# Mutational analysis of a nanobody against a zinc-ribbon protein

The surface considered here belongs to a zinc-ribbon domain-containing protein from Novosphingobium. It is assembled from helices, short stretches of strand and the loops around them, and it mixes aromatic and aliphatic side chains with polar and basic ones.

Target sequence: MPRWNAAGLMEPTSLTDAAALRLVVRPVCRCGHSMTFDPHGLWWHFHQRGWDDRLSQVRNRFWCICCRSQWHKKVRPLRIETVTERSAAVVLPMPPEREWKRQSRALR

Starting nanobody: EVQLVESGGGLVQPGRSLTLSCAASGFPFRLYEMGWYRQAPGKQRELVAAIFSGGANYADSVKGRFTISRDNAKNSIYLQMNSLRPEDTALYYCAASPWLDDLLYWGQGTQVTVSS

In silico complex, binder last:
């Protein structure tokens, strides 16, 4: 379920929320590098794997590719942002329409 | 659809050189970090070299012998392999990384065999 932030805006707490609100998902590394992901393809990727899609847990499935000196050890992003943008750089395979409709109805 | 097509593998004698190529399509190439991995029979796939916007990284076993490069205009990466050794024998894969666990896009691989 989305939550109200200190500014009075509705914030997502999960990838499901980000997809429902059409917010692009952006992991951000302490090195300053970031990448943008389409929320529906990203949600489907997590859903198919049974991964916890709470944003507090989502960063545990990402690794920062700019911290390349540590390829033997993955470096997790500092944070996961949700942003309003027209498109994302990474669009993973999209969910079947009926699977997303089932999930989005459950949010009510 | 993401496609990664490797080429340039073959059979070479120790001490010789090969250049591998990987042509990529189906994603915004400039935004992905790219790399070469290899898998010898009975072993796990291991990172050989990776290329980022700010530089490159190499496995210790290939430093000084292998060089990765990138040509964004051709949506391609390359691996120059010099001073080849029998232990470099492996199936070499091109990879593109979108930052996510268990999601590396892979090519089908190109075989490199280093033998007398």
């Amino acid at each position: 379920m989305p939550r109200w932030n200190a500014a009075g805006l509705m914030e997502p707490t999960s990838l499901t929320d980000a997809a429902a609100l059409r917010l692009v998902v952006r992991p951000v590394c302490r090195c300053g590098h970031s990448m943008t992901f389409d929320p529906h393809g990203l949600w489907w990727h997590f859903h198919q794997r049974g991964w916890d899609d709470r944003l507090s847990q989502v960063r545990n499935r990402f690794w920062c590719i700019c911290c390349r000196s540590q390829w033997h050890k993955k470096v997790r992003p500092l944070r996961i942002e949700t942003v309003t943008e027209r498109s994302a750089a990474v669009v993973l395979p999209m969910p079947p329409e009926r699977e997303w409709k089932r999930q989005s109805r459950a949010l009510r | 659809e993401v496609q990664l097509v490797e080429s340039g593998g073959g059979l070479v004698q120790p001490g010789r050189s090969l250049t591998l190529s990987c042509a990529a399509s189906g994603f915004p190439f400039r935004l992905y970090e790219m790399g070469w991995y290899r898998q010898a029979p009975g072993k796990q796939r291991e990172l050989v070299a990776a290329i980022f916007s700010g530089g490159a990284n190499y496995a210790d076993s290939v430093k000084g012998r292998f060089t990765i490069s990138r040509d964004n205009a051709k949506n391609s990466i390359y691996l120059q392999m010099n001073s080849l050794r029998p232990e470099d024998t492996a199936l070499y894969y091109c990879a593109a990384s979108p930052w996510l666990d268990d999601l590396l896009y892979w090519g089908q691989g190109t075989q490199v065999t280093v033998s007398s």

All structures and effects are computed rather than measured, with each effect reflecting how a structure prediction model rates the interface. Residues are numbered sequentially along each chain, without an antibody numbering scheme. Each step applies mutations chosen by a script to the current lead, the best design so far, and is compared with it.

## 1. Y32A+E33Q+D101W

This step changes Tyr32 and Glu33 in the binder's CDR1 and Asp101 in CDR3. The starting design has no reliable placement on the target, so its residues have no assignable partners. The variant ranks worse. It too is poorly placed, leaving no contacts to explain the result.

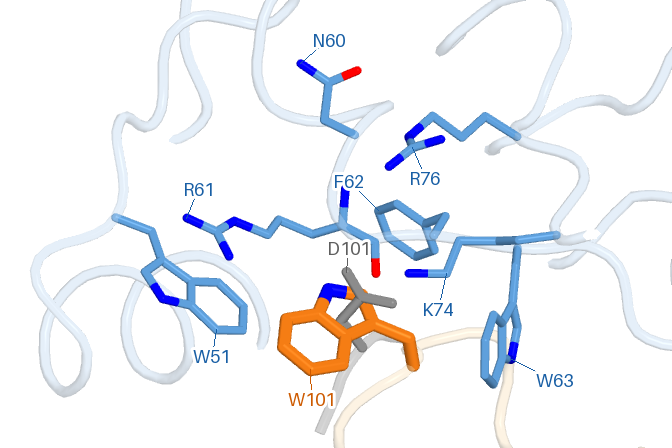
D101W near target Arg61, Trp63, Lys74 and Arg76, with the old side chain gray, the new one orange and target residues blue. These views use one predicted model apiece and draw its polar contacts as dashes; the text goes by what most predictions agree on, which may be fewer bonds.

## 2. F52Y+D102E+L104I

Conservative mutations replace the binder's Phe52 in CDR2 and Asp102 and Leu104 in CDR3, all without defined contacts. The combination is predicted to be harmless but brings no gain, and the start remains the current lead. In the variant, Tyr52 meets target Ser69, while Glu102 lies against target Trp51 and forms a salt bridge with Arg49. Ile104 finds no consistent partner.

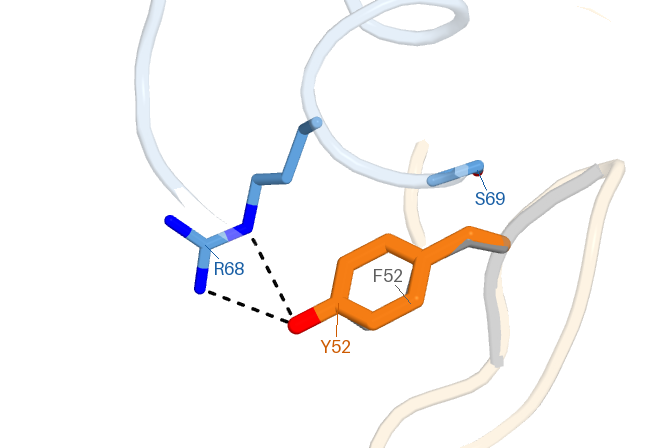
F52Y beside target Arg68 and Ser69, with the old binder superposed on the new pose.

## 3. S97G+L100F+D101T

Ser97, Leu100 and Asp101, whose partners are undefined, change together in CDR3. The result is computed to be unfavorable. The binder's position stays uncertain, and the effects of added flexibility, added bulk and lost charge cannot be separated.

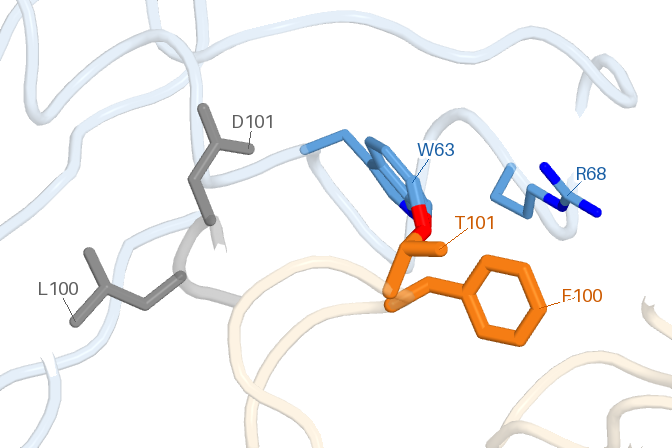
L100F+D101T near target Trp63 and Arg68, with the old binder superposed on the new pose.

## 4. L100I

Binder Leu100, with no established contacts, becomes its β-branched isomer. The design ranks about the same and is not kept. Moving the branch point preserves size and hydrophobicity, and the binding mode remains unresolved.

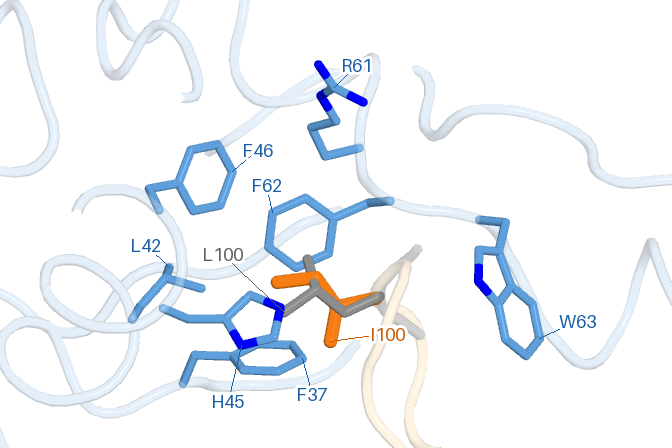
L100I among target Phe37, Leu42, His45 and Phe62.

## 5. L100Y

The same unplaced CDR3 leucine becomes tyrosine. This mutation is predicted to be harmful. A large ring with a hydroxyl may suit the position less than an aliphatic chain, although no dependable structure supports that inference.

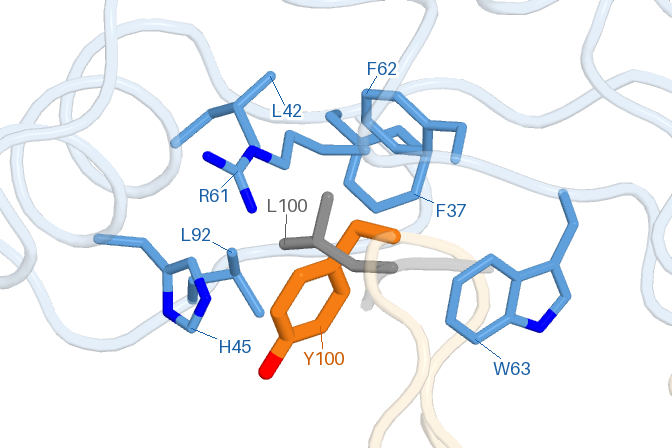
L100Y among target Phe37, Leu42, Phe62 and Leu92.

## 6. F52R+N57Q+D101E

Phe52 and Asn57 in CDR2 are mutated along with Asp101 in CDR3, again without known partners. The variant ranks worse than the start. It settles into no clear orientation, so the cause is unknown.

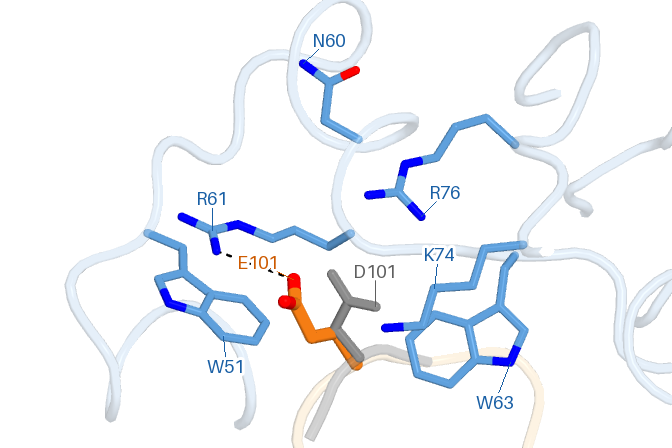
D101E near target Arg61, Trp63, Lys74 and Arg76.

## 7. E33R

This mutation reverses the charge of CDR1 Glu33, which has no defined contacts. The design ranks far better and becomes the current lead.

The binder now takes a definite position, with Arg33 lying against target Trp63, Ile65 and Arg68 and hydrogen bonding to Ser69. Simple charge complementarity does not explain the gain, since Arg33 sits near the equally positive Arg68. More plausibly, its long side chain covers the nonpolar surface of this helix while its tip reaches a polar partner.

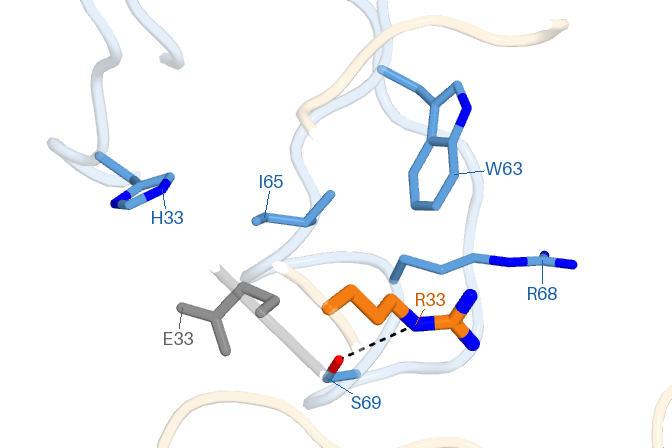
E33R beside target Trp63, Ile65, Arg68 and Ser69.

## 8. R33L+G55V+N57E

Binder Arg33, with the contacts just described, changes together with two CDR2 residues. Gly55 grazes target Ser69, and Asn57 rests against that serine and hydrogen bonds to its backbone. The set is computed to be strongly unfavorable. The defined binding mode disappears, possibly because the hydrogen bonds to Ser69 are lost, though no single mutation can be blamed.

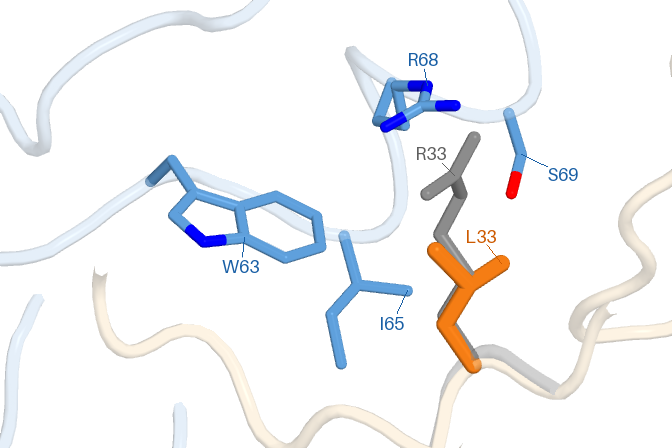
R33L beside target Trp63, Ile65, Arg68 and Ser69.

## 9. F52Q

Glutamine replaces binder Phe52, whose ring lies against target His33, Ile65 and Cys66. The variant ranks far worse. It can no longer be placed reliably, suggesting that a flexible amide cannot replace the ring's broad nonpolar face.

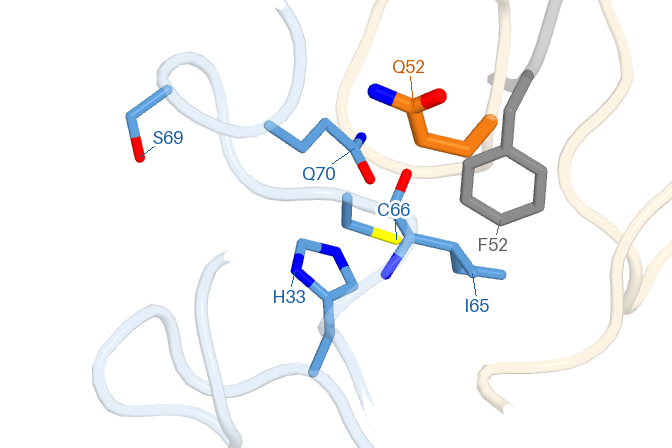
F52Q near target His33, Ile65, Cys66 and Gln70.

## 10. S97D+L100M+D101G

In the current lead's CDR3, Ser97 only brushes target Trp63 and Ile65, while Leu100 contacts target Leu42 and Phe62. Asp101 lies against target Arg61 and Trp63, hydrogen bonds to both (backbone to backbone with Arg61), and forms salt bridges with Lys74 and Arg76. Replacing all three is predicted to be very helpful, and this design becomes the current lead.

Asp97 forms a salt bridge with target Arg68, which may offset the positive charge of binder Arg33 nearby. Met100 reaches a wider, largely hydrophobic patch of target Phe37, Leu42, His45, Phe62 and Leu92. Gly101 gives up the aspartate's polar interactions and only skims target Trp63 and Arg68, and Arg33 loses its contact with Trp63. Glycine may let the loop settle more easily, but the credit belongs to the set.

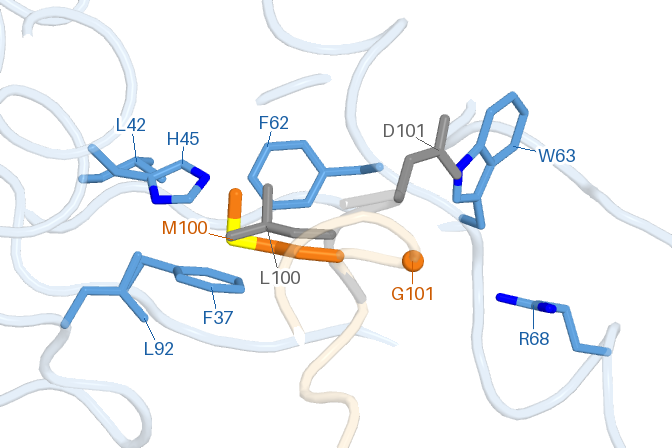
L100M+D101G among target Phe37, Leu42, His45, Phe62, Trp63 and Leu92.

## 11. R33Q+W99L+M100V

This step alters binder Arg33, beside target Ile65 and Arg68, Met100, in its hydrophobic patch, and Trp99. The tryptophan is enclosed by target Pro27, Cys29, His33 to Met35, Phe37, Phe62 to Ile65 and Pro77. It also hydrogen bonds to His33 and pairs its backbone with that of Trp63.

The combination is computed to be highly unfavorable. No dependable complex remains. Smaller side chains at 99 and 100 probably leave nonpolar space unfilled, although the loss of Arg33 may also contribute.

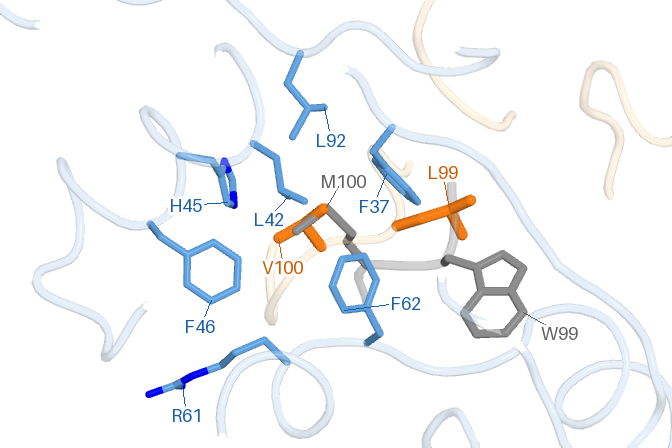
W99L+M100V near target Phe37, Leu42, His45, Phe62 and Leu92.

## 12. P28L

Pro28 in CDR1, which rests on Ala89 in a target loop, becomes leucine. The mutation is predicted to be very harmful. Leu28 makes only marginal contact with Ala89. So small a change hardly explains the size of the effect, and proline's rigidity may help to shape CDR1.

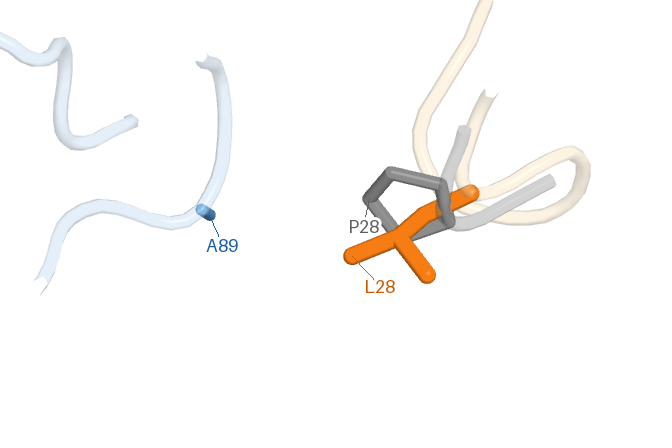
P28L beside target Ala89.

## 13. R33Y+S53D+D97L

Before mutation, binder Arg33 contacts target Ile65 and Arg68, Ser53 in CDR2 just reaches target Gln70, and Asp97 pairs with Arg68. The new design ranks far worse. Its placement is uncertain. Leucine cannot keep the salt bridge, which is one plausible cause among the three changes.

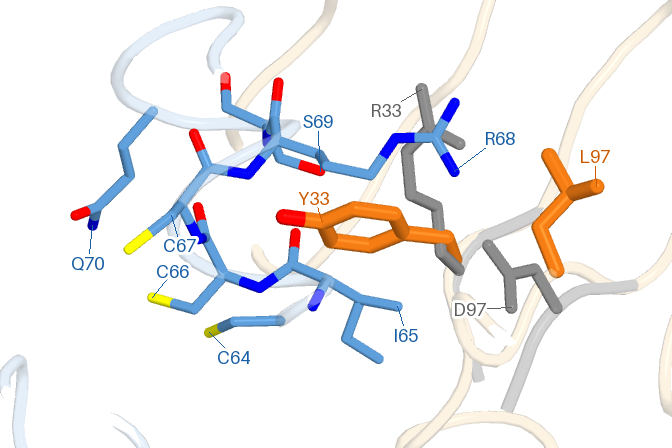
R33Y+D97L near target Ile65, Arg68 and Ser69, with the variant superposed on the earlier design's pose.

## 14. F52Q

Glutamine now replaces binder Phe52 in the presence of the revised CDR3, where the ring still meets target His33, Ile65 and Cys66. The change is computed to be strongly unfavorable. As in step 9, the binding mode is lost, so the CDR3 changes apparently cannot compensate for the missing ring.

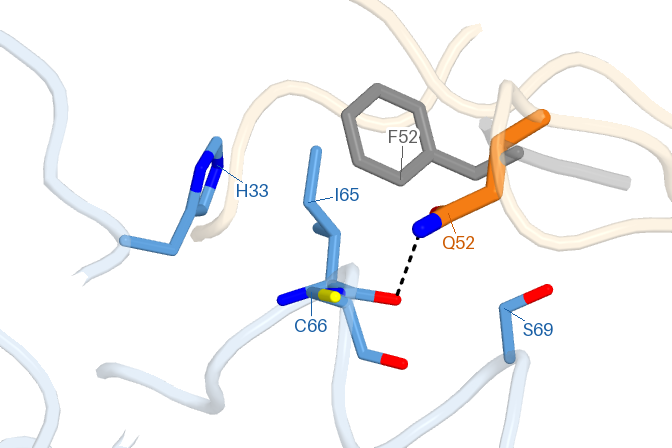
F52Q near target His33, Ile65, Cys66 and Ser69.

## 15. P28N+M100D+G101L

Binder Pro28 contacts target Ala89, Met100 occupies the patch around target Phe37 and Phe62, and Gly101 skims target Trp63 and Arg68. Mutating them together is predicted to be harmful.

Asp100 leaves the patch to contact target Trp63 and form a salt bridge with Arg68. Leu101 partly takes its place, meeting target Phe37, His45, Arg61 and Phe62, with a backbone hydrogen bond to Arg61. Asn28 scarcely reaches Ala89, and binder Trp99 loses target Ser34. The rearrangement suggests that the patch prefers a nonpolar occupant, even one from the neighbouring position.

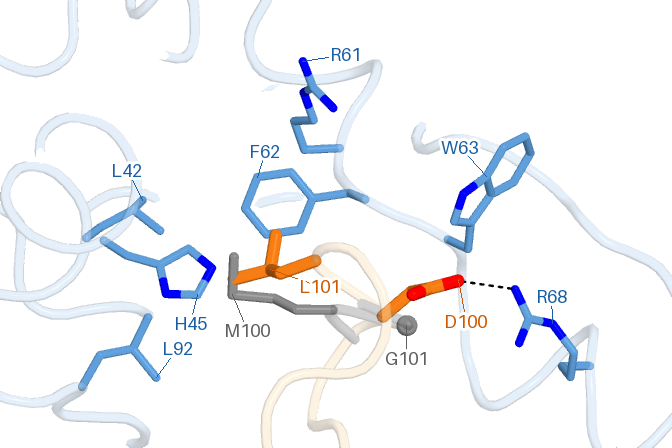
M100D+G101L among target His45, Arg61, Phe62, Trp63 and Arg68.

## 16. Y32F

This mutation removes the hydroxyl of CDR1 Tyr32, a residue that leans on target Val90. The variant ranks worse. Phe32 keeps Val90 and adds target Met35, so the contacts do not account for the decline.

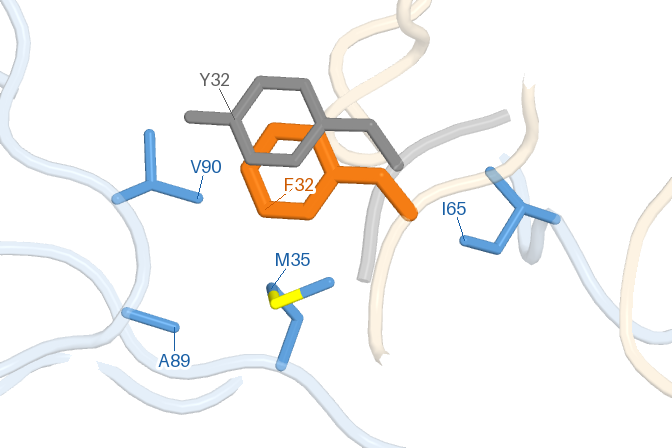
Y32F near target Met35, Ile65, Ala89 and Val90.

## 17. F52Y

A hydroxyl is added to binder Phe52, which sits against target His33, Ile65 and Cys66. The effect is computed to be very unfavorable. Tyr52 retains these partners and gains a hydrogen bond to His33, leaving no obvious loss. Burying the hydroxyl may cost more than the bond returns in this binding mode. In step 2, the same mutation came with others and had a different contact.

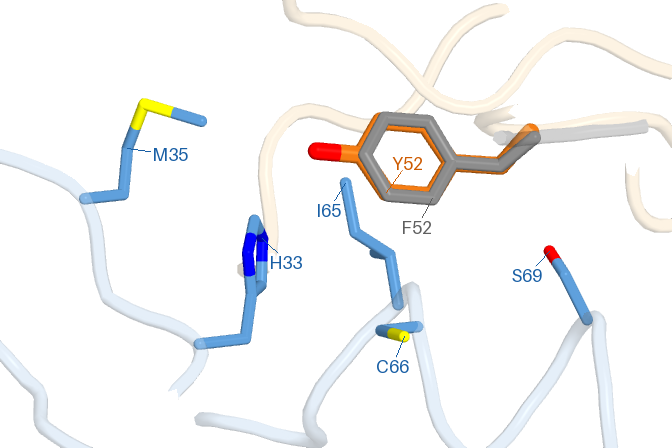
F52Y near target His33, Met35, Ile65 and Cys66.

## 18. L31N+G55R+A56T

Leu31 in CDR1 lightly contacts target Met35, Ile65 and Ala89. In CDR2, Gly55 and Ala56 graze target Ser69, and Ala56 also brushes His72. With all three replaced, the design ranks far worse. Asn31 now rests on Met35 and Arg55 on target Ser69 and Gln70, while Thr56 only skims Ser69. The closer contacts do not explain the result, although a polar group on nonpolar surface or the loss of glycine's flexibility might.

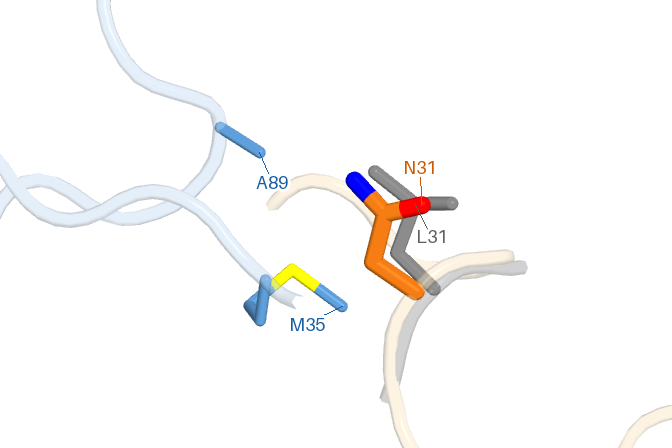
L31N beside target Met35 and Ala89.

## The resulting design and the target's preferences

The best design is that of step 10, carrying E33R+S97D+L100M+D101G. It ranks far better than the start, and its interface is predicted with moderate confidence.

Final sequence: EVQLVESGGGLVQPGRSLTLSCAASGFPFRLYRMGWYRQAPGKQRELVAAIFSGGANYADSVKGRFTISRDNAKNSIYLQMNSLRPEDTALYYCAADPWMGDLLYWGQGTQVTVSS

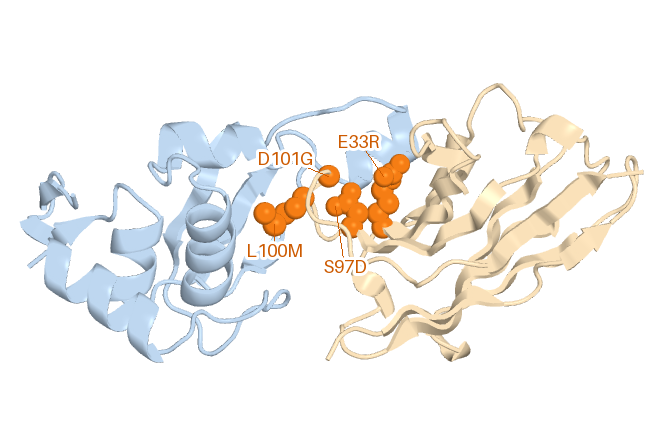
The final complex, with the target pale blue, the binder pale orange and side chains that differ from the start as orange spheres.

The predictions favor a hydrophobic CDR3 core, with Trp99 enclosed among target Met35, Phe37 and Trp63, and a flexible nonpolar residue such as Met100 reaching Leu42 and Leu92. Beside these, they favor an acidic residue at 97 facing target Arg68, and glycine at 101. These CDR3 choices are supported only in combination. Single mutations support arginine at binder position 33, along the helix bearing target Ile65 and Arg68, and phenylalanine at 52, against target His33, Ile65 and Cys66. They also support keeping binder Pro28 and Tyr32 opposite target Ala89 and Val90.

In this binding mode, the predictions disfavor polar groups at 52, and combinations that replace Arg33, shrink Trp99 or put a charge at 100. An added contact or hydrogen bond is not enough to justify a mutation, since several variants gain one and still rank worse.